# Mutating an antibody Fv against an Alistipes DUF2007 protein

The starting design is an antibody Fv whose heavy chain (HC) and light chain (LC) sit against a DUF2007 domain-containing protein from Alistipes.

Target: MQDEKMAVLAEYNTITEAEISKSMLDSAGIWSTIHNEYMSSIYPIGTMPARLIVREEDLEKARTLLQHR

Starting design: VH: QVQLVQSGAEVKKPGSSVKVSCKASGYNFELNQLSWVRQAPGQGLEYLGYILAIGDITNYNEKFKGRVTITADKSTSTAYMELSSLRSEDTAVYYCARGANSYLPNPPPPVWGQGTMVTVSS VL: DVVMTQSPLSLPVTLGQPASISCRSSQSLVLLDGNNYLNWFQQRPGQSPRRLIYKASNRDSGVPDRFSGSGSGTDFTLKISRVEAEDVGVYYCMQDRSSLYTFGQGTKLEIK

A model of the two together, with the target as the first chain:
Amino acid sequence: MQDEKMAVLAEYNTITEAEISKSMLDSAGIWSTIHNEYMSSIYPIGTMPARLIVREEDLEKARTLLQHR
Amino acid sequence: QVQLVQSGAEVKKPGSSVKVSCKASGYNFELNQLSWVRQAPGQGLEYLGYILAIGDITNYNEKFKGRVTITADKSTSTAYMELSSLRSEDTAVYYCARGANSYLPNPPPPVWGQGTMVTVSS
Amino acid sequence: DVVMTQSPLSLPVTLGQPASISCRSSQSLVLLDGNNYLNWFQQRPGQSPRRLIYKASNRDSGVPDRFSGSGSGTDFTLKISRVEAEDVGVYYCMQDRSSLYTFGQGTKLEIK
């Protein structure tokens, strides 16, 4: 299927930080989704990794956008 | 409050070029994708491409490869679409639009320019 | 390219009666977030297009509730529960699953 490949654009310490970048991508018309690992007993409180995922075709455009913010 | 105002109608000869402008107001022009769409008389809608003015990021429909150029002037919040080597089948209304996609959780309704009729004839 | 196919292409309807328009895509419109990236636009005679529905089933602000969208994957439907005179126009489905947005051929709705 076309566009099945995804890429990790960035990783953040909190979902809130990821959501700020996602909002910018959304406004710019670049699709993204936040994929976070579920909390576990091994993660310190307040440190839950959040990955901002884009389509591979958009990766360089998304990087360029975030560099200009 | 969001507005897109396009330049006026044009009559062109085959082989020439046309450049349509789209002046944006009421939103952050630089950070929002602006798209171009055309519609030949009595025909459906056809996507041409977009520009994201920050970073001059463009994406073009490959059907028009080499003939379409989309640019932006951040200082005037104006986008331009230039179509070269015009043919009679390029006769259409050309629209600019902000918010052509729905990726936001609660996307605001898209805003379209009023359209610019481009007629290509001998 | 994602090909979008609408049926019917011409839809004469009696005022006050329901209308239904089908849209089929050549590939699934679902992305990793679980959303279906299918939109419905209305173009009244002489006007710019207006979005009615986004992400298959969500009405845009200001769109009457007689319009509803449904479907998933590759098969989608726009329904108008009671057609009014102002609904005359051409209806397009459009996918934004891909950054190369594509439209269906359009369905012309007319009052008979």

Numbering is sequential along each chain. HC Q33, Y103 and L104 cover the target's D26 to W31 stretch, while HC L52, I54 and I57 meet the target helix carrying K61 to H68. LC L31, L32, D33 and Y37 surround target W31, and LC R97 reaches target R55. All structures and binding changes here are computed, and none is confirmed by experiment.

## Design 1: LC R97Y

Q: Should LC R97Y bind the target worse than the starting design?

A: No, it should bind about the same, and it is not kept. Both residues hydrogen-bond to target R55 through their backbone, which may explain the tolerance. The tyrosine also rests against target E4, without apparent benefit.

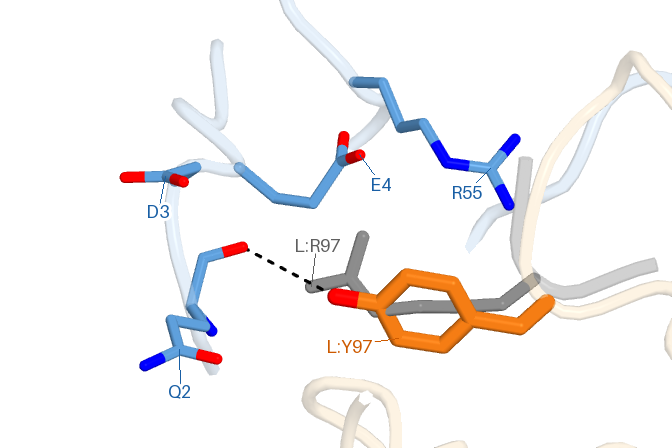
LC R97Y, with the old side chain gray, the new one orange, and target Q2, D3, E4 and R55 blue. Each close-up shows one of several predicted models, with close polar atoms joined by dashes; only those that persist from model to model count as bonds in the text.

## Design 2: HC L104S

Q: What would you expect HC L104S to do to binding, if anything?

A: It is predicted to strengthen binding greatly and is carried forward. Leucine and serine both lie against target D26, but a small polar side chain probably suits that carboxylate better than a bulky hydrocarbon. Elsewhere, LC R97 approaches target Q2 and R55, and HC I57 leaves target T64.

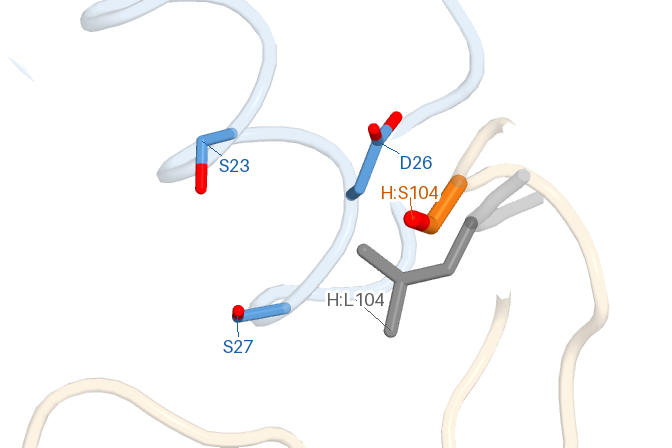
HC L104S beside target S23, D26 and S27.

## Design 3: HC Y103F

Q: Is HC Y103F worse at binding than the best design so far?

A: Yes, it is predicted to be worse, so tyrosine stays. Either ring covers target D26, G29, I30 and W31. The hydroxyl seems to matter, although these contacts do not show why.

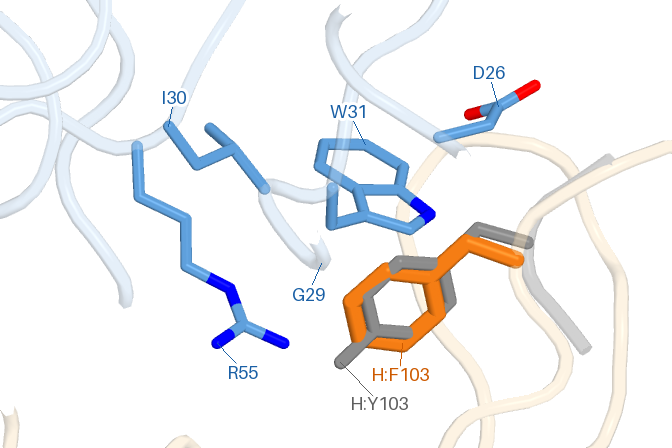
HC Y103F with target D26, G29, I30 and W31.

## Design 4: HC I57D

Q: Is HC I57D worth making?

A: Probably, yes. A gain in binding is predicted, and it joins HC L104S in the best design so far. Isoleucine only leans on target K61, whereas aspartate adds a salt bridge, and HC Y50 gains a hydrogen bond to the same lysine. Pairing that positive charge is the likely benefit.

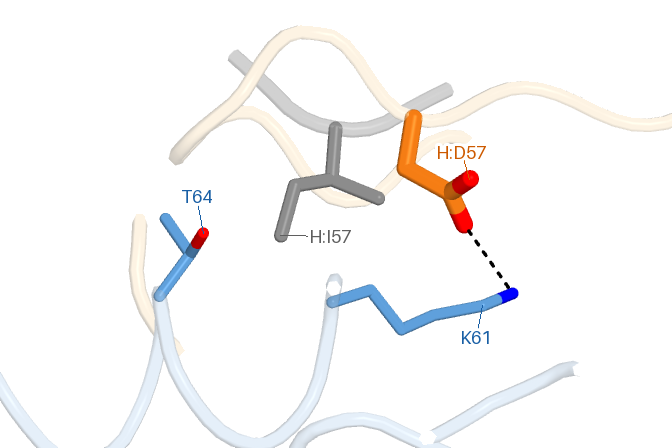
HC I57D near target K61 and T64.

## Design 5: LC Y37F

Q: True or false: LC Y37F would cost some binding.

A: True; a loss is predicted, and the mutation is dropped. Phenylalanine still touches target W31 but lacks the hydroxyl that hydrogen-bonds to it. A hydrogen bond gained between LC D33 and that tryptophan apparently does not compensate.

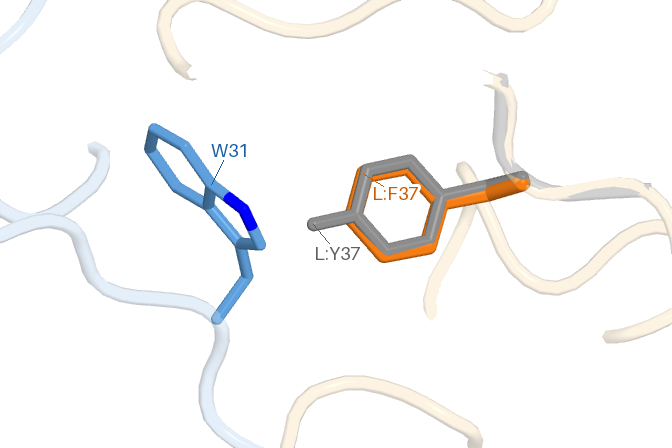
LC Y37F beside target W31.

## Design 6: HC Q33L/L52K/Y103R

Q: Should HC Q33L/L52K/Y103R bind worse than the best design so far?

A: Yes, it is expected to bind far worse and is set aside. Beforehand, HC Q33 makes a backbone hydrogen bond with target S27 and touches A28 and G29, HC L52 meets target A28, and HC Y103 spans target D26 and G29 to W31. The variant cannot be placed reliably, so its contacts are unknown. Positive charges may suit this largely nonpolar patch poorly, but no single mutation can be blamed.

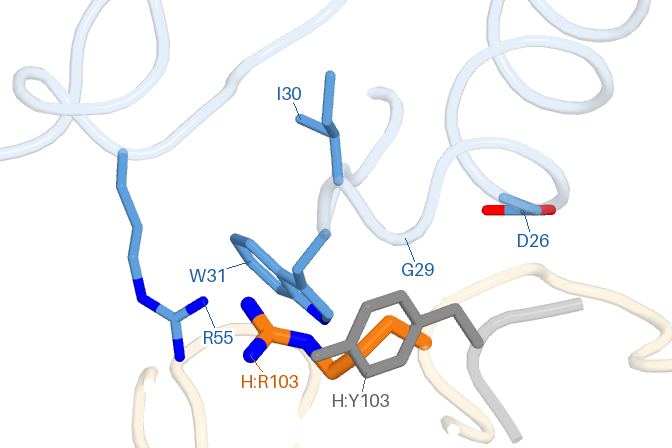
HC Y103R, laid onto the earlier design's pose, with target D26, G29, I30 and W31.

## Design 7: HC I54M

Q: What effect on binding would you expect from HC I54M?

A: Essentially none is predicted, so isoleucine stays. Methionine keeps the contact with target H68 and extends to T64 and L65. Touching more of the helix does not necessarily improve a design.

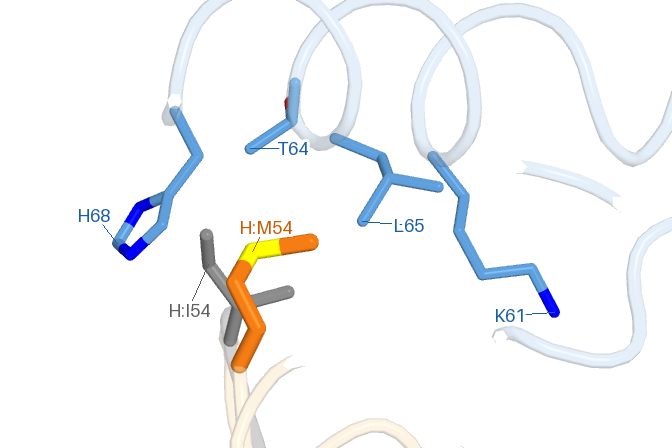
HC I54M with target K61, T64, L65 and H68.

## Design 8: HC D57P

Q: Is HC D57P a weaker binder than the best design so far?

A: Yes, it is modelled as weaker, and aspartate remains. Proline touches target K61 without a salt bridge, as isoleucine does, which supports a role for the charge. The hydrogen bond from HC N101 to target D26 also disappears, as does LC L31's contact with target R55.

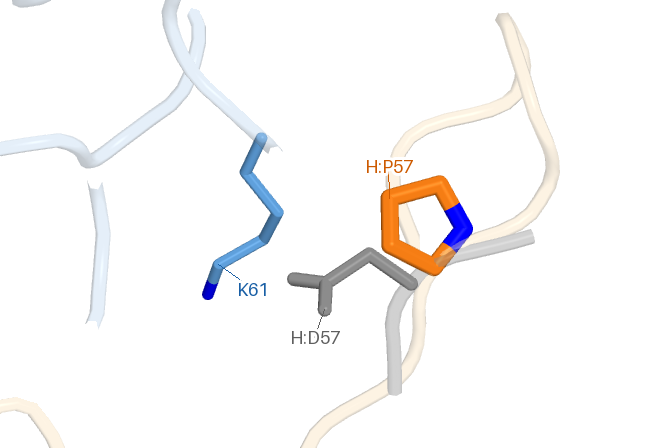
HC D57P beside target K61.

## Design 9: HC Y103T and LC L32N/D33K

Q: Is HC Y103T with LC L32N/D33K worth trying?

A: Probably not; binding is predicted to fall sharply, and none is kept. The original residues all touch target W31, with LC L32 also reaching target M6. No dependable pose emerges for the variant. Disrupting the tryptophan's surroundings is a plausible cause, though the mutations' effects cannot be separated.

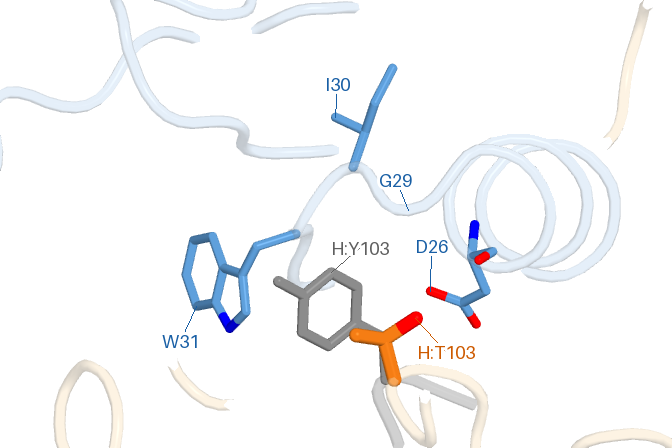
HC Y103T with target D26, G29, I30 and W31.

## Design 10: HC P105E and LC D33H/R97Q

Q: True or false: HC P105E with LC D33H/R97Q would cost some binding.

A: True; the predicted loss is large, and the set is discarded. HC position 105 loses its faint contact with target D26, and LC position 33 lets go of target W31. LC Q97 keeps the backbone hydrogen bond to target R55 but loses the salt bridge that arginine now makes with target E4. Any of these could contribute.

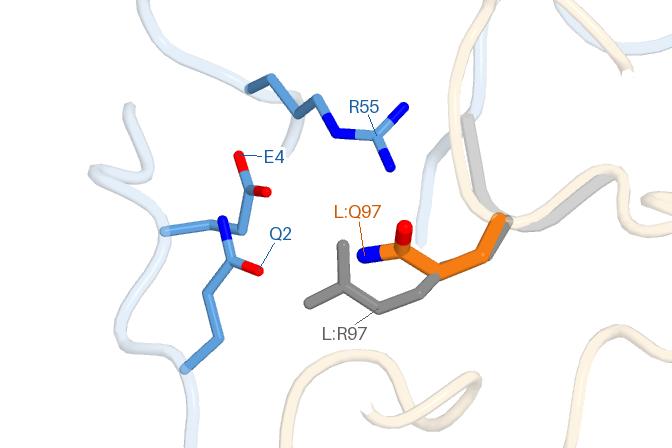
LC R97Q near target Q2, E4 and R55.

## Design 11: HC N101S

Q: Should HC N101S bind worse than the best design so far?

A: Yes, weaker binding is expected, so asparagine stays. It hydrogen-bonds to the backbone of target D26, while serine only grazes D26 and G29. Serine is probably too short to make that bond.

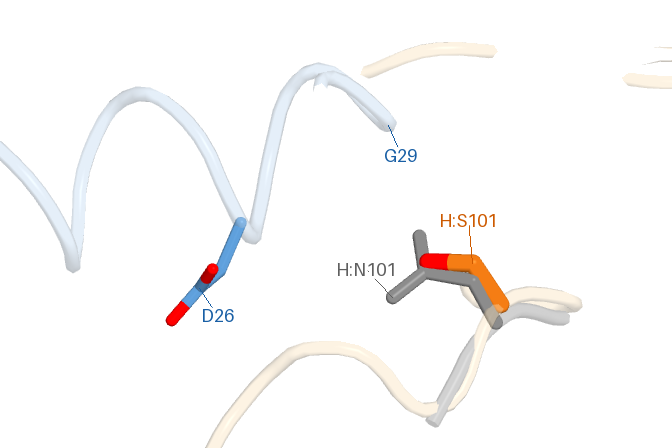
HC N101S near target D26 and G29.

## Design 12: LC Y37L

Q: What would LC Y37L do to binding, if anything?

A: It is predicted to weaken binding greatly and is not kept. Leucine loses the hydrogen bond to target W31 and nearly all the packing, although LC D33 again gains a bond to that residue. Comparison with phenylalanine's smaller loss suggests that ring and hydroxyl both contribute.

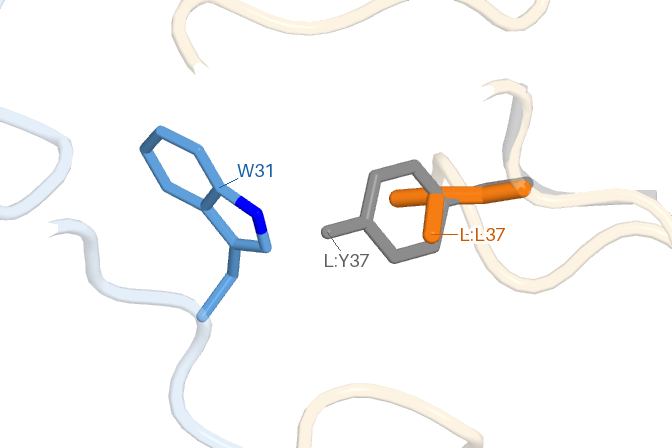
LC Y37L beside target W31.

## Design 13: HC N32H/G55L/A100L

Q: Is HC N32H/G55L/A100L worse at binding than the best design so far?

A: No, it is predicted to be better, and all three mutations are carried forward. HC H32 settles against target S27, which asparagine only brushes. HC L55 lies along target K61, T64 and L65, where glycine has no lasting contact. HC position 100 makes no stable target contact either way, and HC Y50 loses its bond to target K61. Added packing may explain the gain, but no mutation is tested alone.

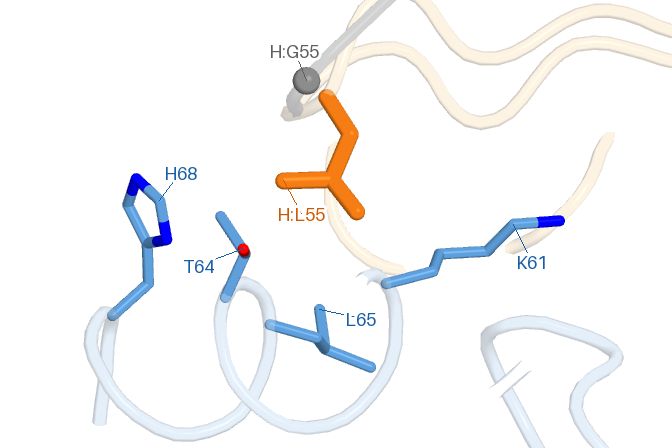
HC G55L with target K61, T64, L65 and H68.

## Design 14: LC L31D

Q: How about LC L31D: is it worth it?

A: Not for binding; no real change is expected, so leucine stays. Aspartate still touches target W31 and replaces packing against target R55 with a salt bridge. Meanwhile LC L32 loses contact with target W31, perhaps offsetting the new charge pair.

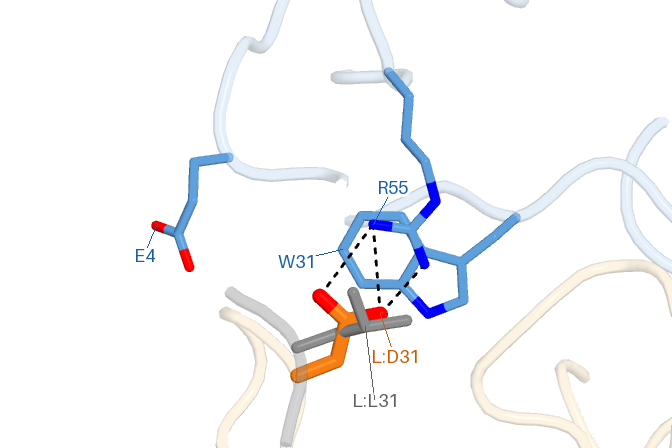
LC L31D with target E4, W31 and R55.

## Design 15: HC S104T

Q: True or false: HC S104T would cost some binding.

A: False; predicted binding is about the same, and serine remains. Threonine keeps the contact with target D26 and adds a backbone hydrogen bond to it. Either small hydroxyl-bearing residue seems to suit this spot.

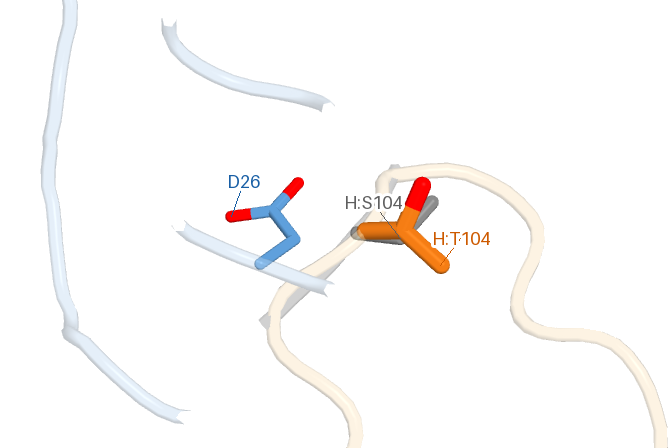
HC S104T beside target D26.

## Design 16: HC I54V

Q: Should HC I54V bind worse than the best design so far?

A: No, it is expected to bind about equally, and isoleucine is retained. Valine still rests against target H68, so isoleucine's extra carbon appears dispensable.

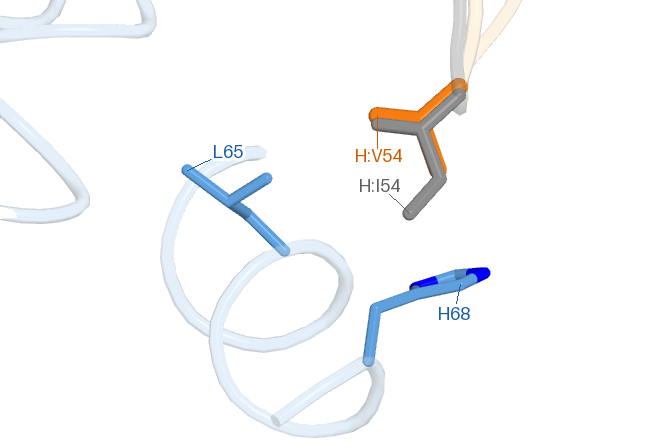
HC I54V near target L65 and H68.

## What this target wants

The overall best is design 13, which carries HC N32H/G55L/I57D/A100L/L104S and an unchanged LC. It is predicted to bind far better than the start, with a confidently modelled interface.

Final design: VH: QVQLVQSGAEVKKPGSSVKVSCKASGYNFELHQLSWVRQAPGQGLEYLGYILAILDDTNYNEKFKGRVTITADKSTSTAYMELSSLRSEDTAVYYCARGLNSYSPNPPPPVWGQGTMVTVSS VL: DVVMTQSPLSLPVTLGQPASISCRSSQSLVLLDGNNYLNWFQQRPGQSPRRLIYKASNRDSGVPDRFSGSGSGTDFTLKISRVEAEDVGVYYCMQDRSSLYTFGQGTKLEIK

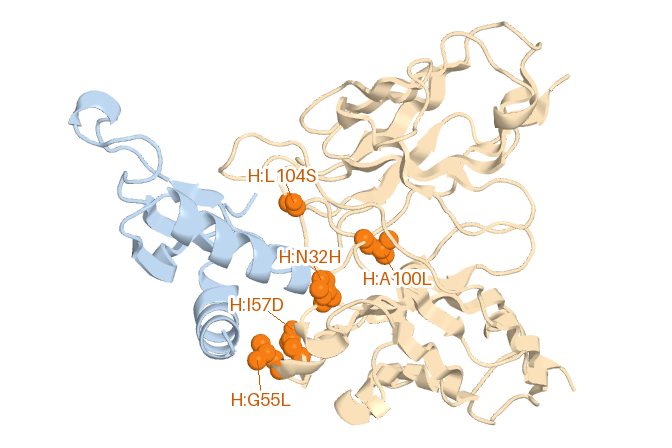
The final complex, with the target pale blue, the binder pale orange, and side chains that differ from the start as orange spheres.

The predictions favor tyrosines at HC 103 and LC 37, both against target W31; even phenylalanine falls short at either position. Near target D26, they favor a small polar residue at HC 104, serine or threonine, and asparagine at HC 101 to reach the backbone. At target K61, they favor aspartate at HC 57. Leucine at HC 55 is favored as part of a set with HC H32 and L100.

There is latitude at HC 54, where isoleucine, valine and methionine fare alike. LC 31 tolerates aspartate, and LC 97 tolerates tyrosine in the starting design.

The predictions argue against leucine at HC 104 or LC 37, removing the charge at HC 57, and shortening HC N101. They also strongly disfavor the combined mutations that disturb the residues covering target A28 to W31.